User: The target is the HPr family phosphocarrier protein from Butyricicoccus.
Target sequence: KKEVPIQMITIEHTVSESVFVHAQVAAELTQKIKPLSSTVRLVKDNASVDANSILSIIGMSIKGGDHISFILSGDSEKQDAKTLSAYLSEKL
Starting antibody Fv, with heavy (HC) and light (LC) chains each numbered sequentially: VH: EVQLVESGGGLVQPGRSLRLSCTTSGFTFSDYLMSWFRQAPGKGLEWVGFIVSTEGIVTAEYAAFVKGRFTISRDDSRSIAYLQMTSLKPEDTAVYYCSRLEFGDGGDYYWGQGTLVTVSS VL: DILMTQTPLSLSVTPGQPASISCKSSQSLLSSKTRTFLYWYLQKPGQSPQLLIYEASKRYSGVPERFSGSGSGTDFTLKIRRVEAEDVGVYYCMQIAGNSYTFGQGTKVEIK

The predicted pose of the binder on its target:
């Protein structure tokens, strides 16, 4: 059996002070993540959720000033991280 | 005051269609994900689906056993959510609830009073 | 596919006595020590569900202190320290699983 090293890219992000992550923001975020080939997890306060789960993102209670991170893993993780970082900088 | 009022329930024959409405007030409807749940007589609660819109793009998700027969929609200008049910079966007999559920600290949880759908010949 | 299993399915309790309801998930719930997506609802006869406990252990506003929730991972418990007549109804645990909600079967609490 072949063991493959775990590869991951972590994006750190501080949510803009004017943002409240409600259902619309959660849905928009999942729409940006869904086309990515990487597995993406969203982390806040040491709780980790599937970043494609609208309900879980809402349940994280993300608000302005919060520090969150996204963990990407997959063959395209570098490109996917660039795509997600650009979105986060523009919208969150 | 937040209000959710379901309507449109009633007696309907198997194979027919019915549209339920969830009329809301007291909050900015377009900001929220709206959910439908049901409860068959004497049975437990069961999720039906949810709907959320983002800049005109609608996302809806459904429980596996109702997907394909039910459609959830919303009219943000009128603050109404809809559940369109087609090809109704006797096992769809239930009280149907709409809900606005906001999780986390400081979140609020709102359920309507429910509307009864009876599918029987 | 996360299944939620409640035990017991029915309780008959003398007023003033404690009650305890167990909820087990088929998989570990995604959580930290302070954030678990596990919720407890009470549905009184003829009413819509009302939230008692959110995030496994946090009491919702207006819920009496006799209600408490605990647990993590796969095992969760709702306790009523001294059952009152107004506490009759069906108790449900619920969790968020992906883009869906999953309920336990319910536990009917009655006064004997």
């Amino acid at each position: 059996k072949k063991e493959v090293p775990i590869q991951m890219i972590t994006i750190e992000h501080t949510v803009s002070e004017s943002v409240f992550v409600h259902a619309q923001v959660a849905a928009e975020l999942t729409q940006k993540i869904k086309p990515l080939s990487s597995t993406v997890r969203l982390v806040k306060d040491n709780a980790s959720v599937d970043a494609n789960s609208i309900l879980s993102i809402i349940g994280m209670s993300i608000k302005g000033g919060d520090h969150i991170s996204f963990i990407l893993s997959g063959d395209s993780e570098k490109q996917d991280a660039k795509t997600l970082s650009a979105y986060l900088s523009e919208k969150l | 005051e937040v209000q959710l009022v379901e309507s449109g329930g009633g007696l309907v024959q198997p194979g027919r269609s019915l549209r339920l409405s969830c009329t809301t007030s007291g909050f900015t409807f377009s900001d929220y994900l709206m959910s439908w749940f049901r409860q068959a007589p004497g049975k437990g609660l069961e999720w039906v689906g949810f709907i959320v819109s983002t800049e005109g793009i609608v996302t809806a998700e459904y429980a596996a056993f109702v997907k394909g027969r039910f459609t959830i929609s919303r009219d943000d200008s009128r603050s109404i959510a809809y559940l369109q049910m087609t090809s109704l079966k006797p096992e769809d007999t239930a009280v149907y609830y709409c809900s606005r559920l906001e999780f986390g600290d400081g979140g609020d949880y709102y359920w309507g009073q429910g509307t009864l759908v009876t599918v029987s010949s | 596919d996360i299944l939620m299993t409640q035990t017991p399915l029915s309780l008959s309790v003398t007023p003033g006595q404690p009650a305890s309801i167990s909820c087990k998930s088929s998989q570990s719930l995604l959580s930290s020590k302070t954030r678990t997506f596990l919720y407890w609802y009470l549905q009184k006869p003829g009413q819509s569900p009302q939230l008692l406990i959110y995030e496994a252990s946090k009491r919702y506003s207006g819920v009496p202190e006799r209600f408490s929730g605990s647990g993590s991972g796969t095992d969760f418990t709702l306790k009523i320290r001294r059952v009152e007549a107004e506490d009759v109804g069906v108790y449900y645990c619920m969790q968020i699983a992906g883009n869906s909600y999953t309920f336990g079967q319910g536990t009917k609490v009655e006064i004997k």

Model: All structures and effects on binding here are computed predictions, not measurements.

User: What happens with HC phenylalanine 103 to isoleucine plus LC arginine 35 to lysine?

Model: HC Phe103 grazes target Ile58, Gly59 and Ser61. LC Arg35 rests on target Ala47 and Met60, near the similarly charged Lys44. This mutant outperforms the start in silico and becomes the template. Ile103 packs against target Leu55, while Lys35 keeps Met60 and hydrogen-bonds to the backbone of target Ser48 and Gly59. Better hydrophobic fit or less repulsion could be responsible.

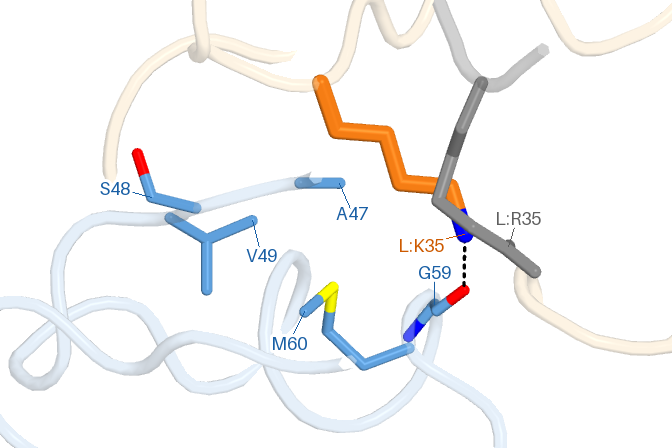
LC arginine 35 to lysine near target Ser48, Gly59 and Met60, with the old side chain gray, the new one orange and the target blue. The close-ups each come from a single predicted structure, whose polar contacts are dashed; the discussion ignores those that don't recur across predictions.

User: And HC phenylalanine 50 to isoleucine with LC asparagine 99 to histidine?

Model: HC Phe50 covers target Ile54 and Leu55. LC Asn99, in CDR-L3, lies against target Ser53 and hydrogen-bonds to the backbone of Asn52 and Ile54. The mutant is far less likely to bind, by the model. No reliable pose emerges, so the cause is uncertain, though both mutations disturb the same patch.

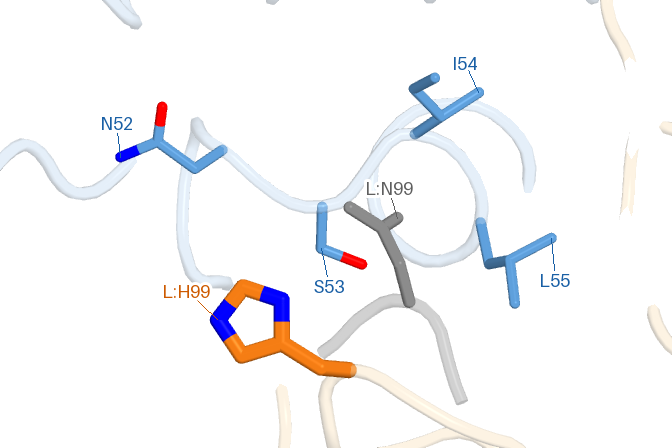
LC asparagine 99 to histidine beside target Asn52 to Leu55.

User: What about LC serine 32 to histidine with LC asparagine 99 to aspartate?

Model: Ser32 has no stable contact in the template, and Asn99 holds the target backbone. The mutant ranks about level, so the template stays. His32 finds no lasting partner, while Asp99 hydrogen-bonds to target Ser53 and the backbone of Ile54 and Leu55. Aspartate seems able to fill asparagine's role.

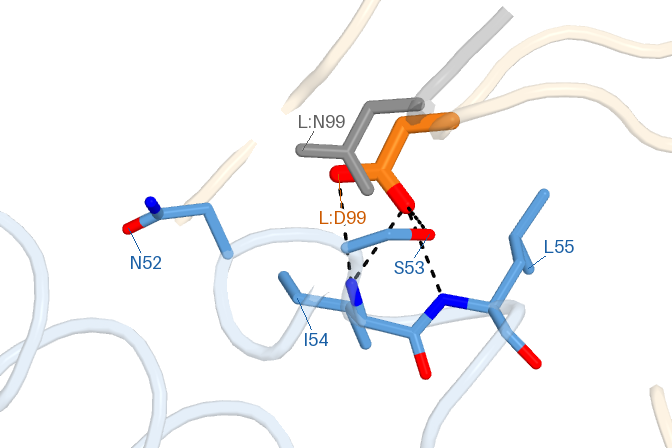
LC asparagine 99 to aspartate beside target Asn52 to Leu55.

User: HC aspartate 31 to tyrosine?

Model: Asp31, in CDR-H1, bonds through its backbone to target His22. Predicted binding is essentially unchanged, and the mutation is not kept. Tyr31 leans on His22 and makes a backbone bond with target Ala23, but HC Phe50 loses target Ile54. Gains and losses may cancel.

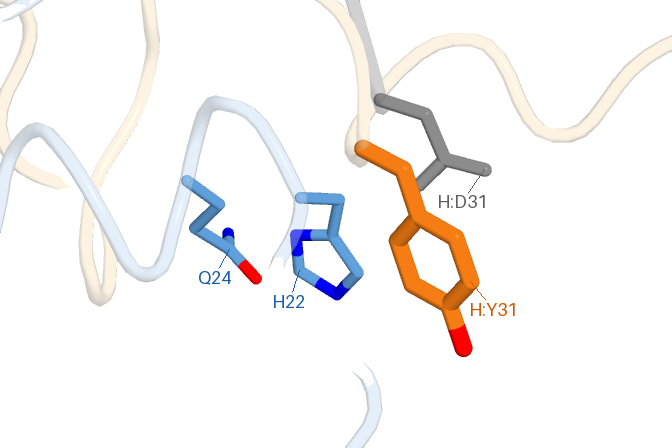
HC aspartate 31 to tyrosine near target His22 and Gln24.

User: How does HC serine 53 to proline fare?

Model: Ser53, in CDR-H2, only brushes target Gln24. The mutant performs on par with the template in silico and is set aside. Pro53 sits against target Ala23, while HC Ser30 loses its bond to Gln24, apparently an even trade.

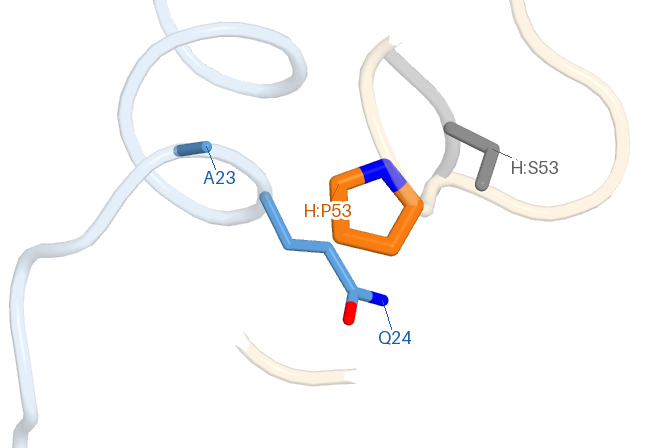
HC serine 53 to proline near target Ala23 and Gln24.

User: HC isoleucine 57 to threonine with LC asparagine 99 to valine?

Model: HC Ile57 skims target Gln31, and LC Asn99 bonds to the backbone of target Asn52 and Ile54. The pair is predicted to diminish binding sharply. Thr57 stays marginal, and Val99 hardly reaches the target. Valine's side chain cannot hydrogen-bond, making it the likelier culprit.

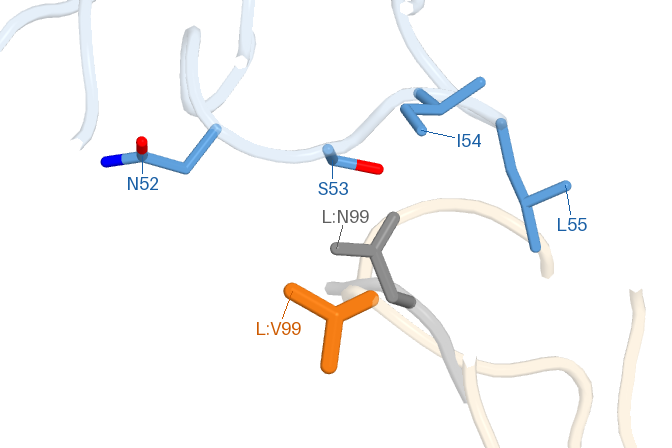
LC asparagine 99 to valine beside target Asn52 to Leu55.

User: HC tyrosine 32 to phenylalanine with LC phenylalanine 37 to threonine?

Model: HC Tyr32 contacts target His22, while LC Phe37 spans target Val49, Ser56 and Gly59. This mutant ranks lower. Phe32 only grazes target Ala23, and Thr37 has no consistent contact. Both positions lose packing, so either may account for the drop.

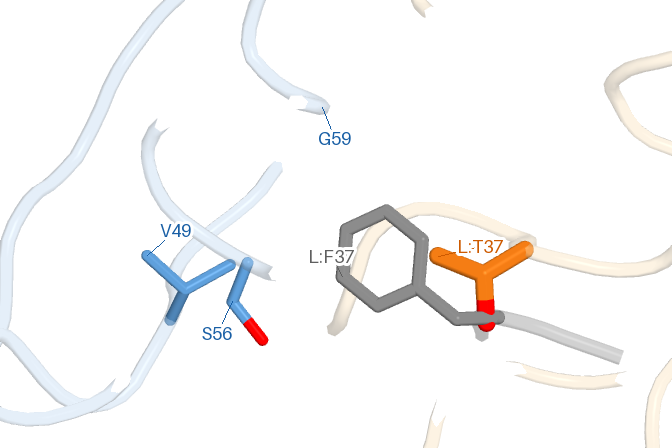
LC phenylalanine 37 to threonine near target Val49, Ser56 and Gly59.

User: What if LC glycine 98 to asparagine accompanies LC asparagine 99 to methionine?

Model: The Gly98 backbone bonds to target Ser53, next to Asn99's backbone grip. The mutant underperforms badly in silico. Asn98 makes only glancing contact, and Met99 lies on target Asn52 and Ser53 without hydrogen bonds. Packing alone seems a poor substitute, and losing glycine may also strain the loop.

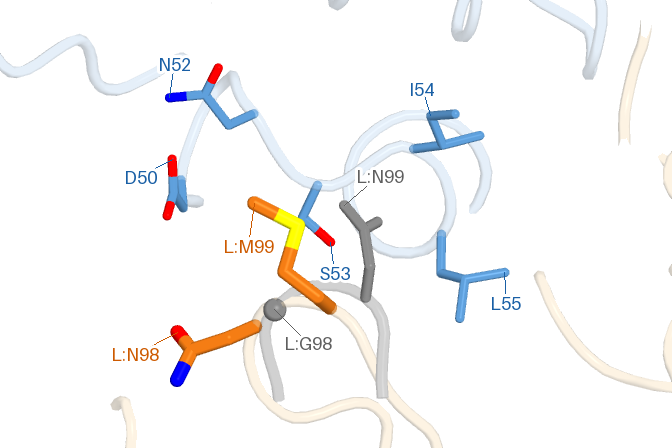
LC glycine 98 to asparagine and asparagine 99 to methionine near target Asp50 and Asn52 to Leu55.

User: HC isoleucine 103 to phenylalanine with LC isoleucine 96 to serine?

Model: Both isoleucines press on target Leu55. By the model, the mutant is less likely to bind. Phe103 no longer packs there, and the small, polar Ser96 still touches Leu55. That leucine probably prefers fuller hydrophobic cover, though the two effects cannot be separated.

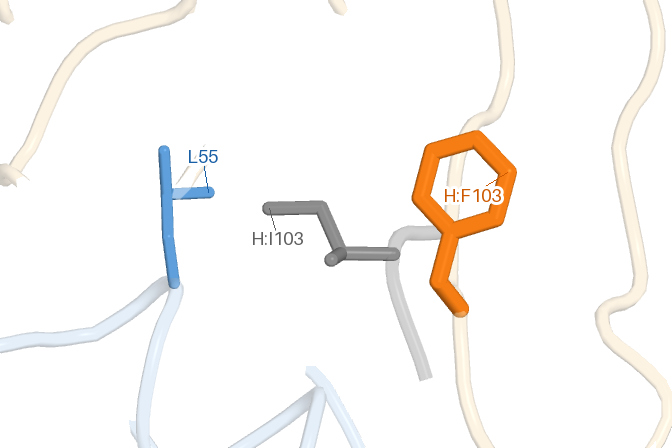
HC isoleucine 103 to phenylalanine near target Leu55.

User: HC threonine 54 to glutamate with LC lysine 35 to arginine?

Model: HC Thr54 lightly touches target Gln24 and Glu28, and LC Lys35 engages target Ser48, Gly59 and Met60. The combination ranks below the template. Arg35 reproduces the lysine's contacts, whereas Glu54 packs against Gln24 and brings negative charge close to Glu28. Repulsion is the more plausible explanation.

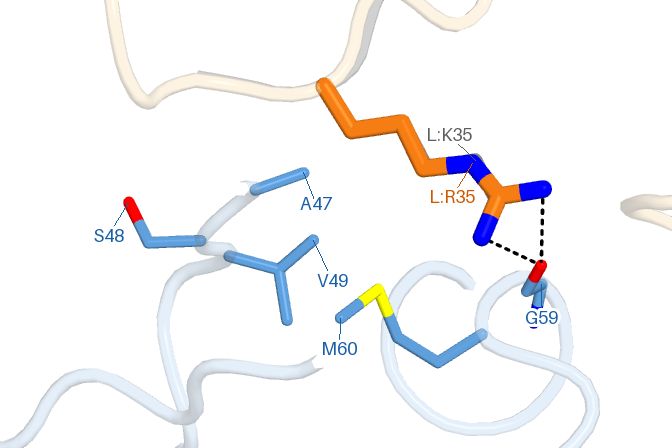
LC lysine 35 to arginine near target Ser48, Gly59 and Met60.

User: LC phenylalanine 37 to leucine on its own?

Model: The ring, in CDR-L1, covers target Val49, Ser56 and Gly59. Replacing it is predicted to diminish binding greatly. Leu37 retains only Gly59, and LC Lys35 and Asn99 each lose a bond to the target backbone. As with threonine, a smaller side chain seems unable to span this surface.

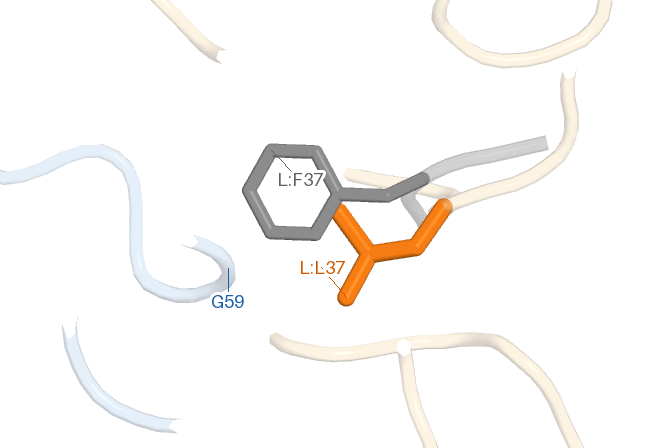
LC phenylalanine 37 to leucine near target Gly59.

User: LC asparagine 99 to glutamate?

Model: Asn99 reaches the backbone of target Asn52 and Ile54. The mutant ranks far lower, with no trustworthy pose to inspect. Since aspartate is tolerated, glutamate's extra length is a likelier problem than its charge.

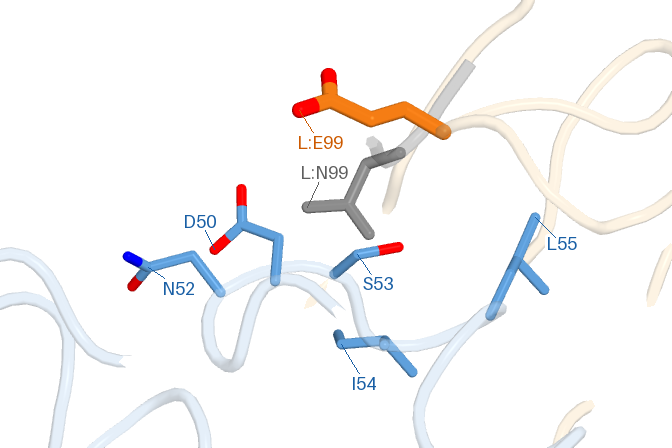
LC asparagine 99 to glutamate near target Asp50 and Asn52 to Leu55.

User: HC threonine 59 to isoleucine with HC aspartate 105 to glutamate?

Model: Thr59 hydrogen-bonds to target Gln31 and touches Ile54, while Asp105 skims target Ser61. The pair is predicted to boost binding and becomes the template. Ile59 packs against Gln31, Glu105 has no persistent contact, and HC Thr54 gains contacts with target Gln24 and Ala27. CDR-H2 may sit better on this helix, but neither mutation is tested alone.

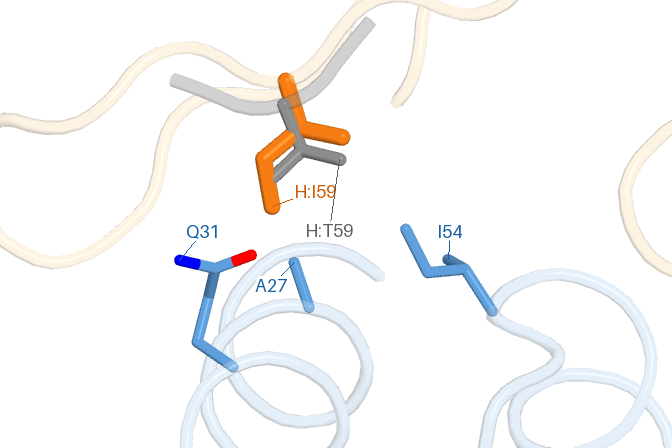
HC threonine 59 to isoleucine near target Ala27, Gln31 and Ile54.

User: LC asparagine 99 to isoleucine?

Model: Asn99 still bonds to the target backbone and rests on Ser53. This mutant underperforms by a wide margin in silico. Ile99 scarcely touches target Leu55, and LC Lys33 loses its backbone bond with target Ser48. The result supports a need for hydrogen bonding at LC 99.

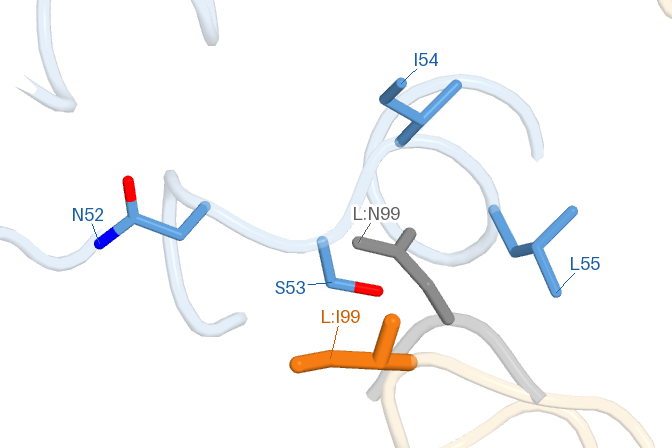
LC asparagine 99 to isoleucine beside target Asn52 to Leu55.

User: HC glutamate 105 to aspartate with LC tyrosine 101 to histidine?

Model: HC Glu105 has no regular partner, and LC Tyr101 flanks target Leu55. The model makes this mutant much less likely to bind. His101 still meets Leu55, but the pose shifts and LC Asn99 loses its bond to target Asn52. Asp105 grazes target Ser61, as in earlier templates, so suspicion falls on the smaller, more polar histidine.

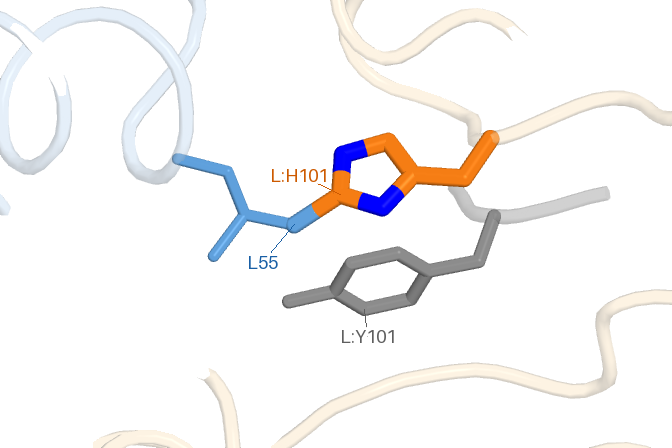
LC tyrosine 101 to histidine near target Leu55.

User: LC asparagine 99 to aspartate alone?

Model: Asn99 bonds to the backbone of target Asn52 and Ile54. The mutant ranks higher and becomes the template. Asp99 hydrogen-bonds to target Ser53 and the backbone of Ile54 and Leu55. Those two residues begin a helix, whose exposed backbone NH groups should suit a short, negatively charged side chain. The earlier neutral result may reflect the accompanying LC His32 or the different template.

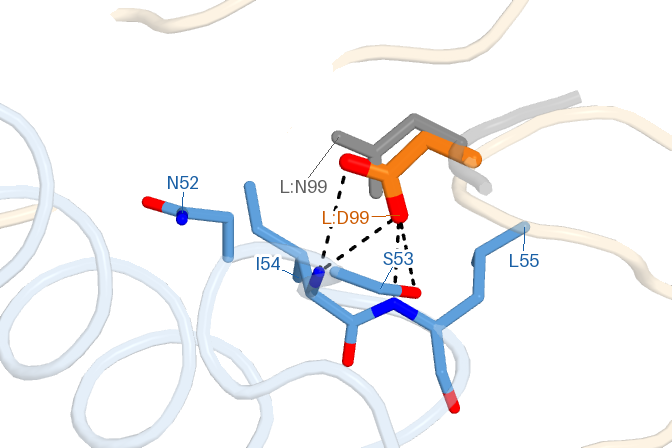
LC asparagine 99 to aspartate beside target Asn52 to Leu55.

User: Which design is best overall?

Model: The current template, which ranks far above the start and has a confidently predicted interface. It carries HC Ile59, Ile103 and Glu105 with LC Lys35 and Asp99.
Final sequence: VH: EVQLVESGGGLVQPGRSLRLSCTTSGFTFSDYLMSWFRQAPGKGLEWVGFIVSTEGIVIAEYAAFVKGRFTISRDDSRSIAYLQMTSLKPEDTAVYYCSRLEIGEGGDYYWGQGTLVTVSS VL: DILMTQTPLSLSVTPGQPASISCKSSQSLLSSKTKTFLYWYLQKPGQSPQLLIYEASKRYSGVPERFSGSGSGTDFTLKIRRVEAEDVGVYYCMQIAGDSYTFGQGTKVEIK

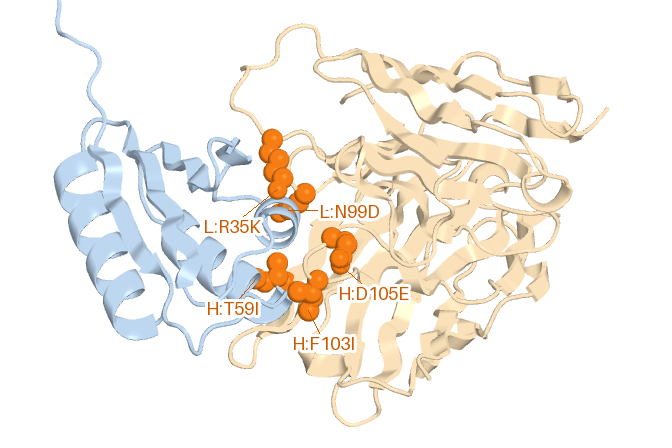
The whole final complex, with the target pale blue, the binder pale orange and side chains differing from the start as orange spheres.

User: What does this target want from a binder?

Model: The predictions favor a short hydrogen-bond acceptor at LC 99, preferably aspartate, facing target Ser53 to Leu55, with the LC Gly98 backbone alongside. They also favor hydrophobic cover for target Ile54 and Leu55, supplied by HC Leu33 and Phe50 and LC Ile96 and Tyr101, and an aromatic ring at LC 37 across target Val49, Ser56 and Gly59.

HC Ile59 against target Gln31, HC Ile103 and LC Lys35 along the target backbone are favored too, though only as parts of paired mutations. HC 31 and 53 tolerate the changes tried.

The predictions argue against longer or nonpolar side chains at LC 99 and smaller ones at LC 37. More tentatively, they discourage thinning the cover on target Leu55 or adding negative charge near target Glu28.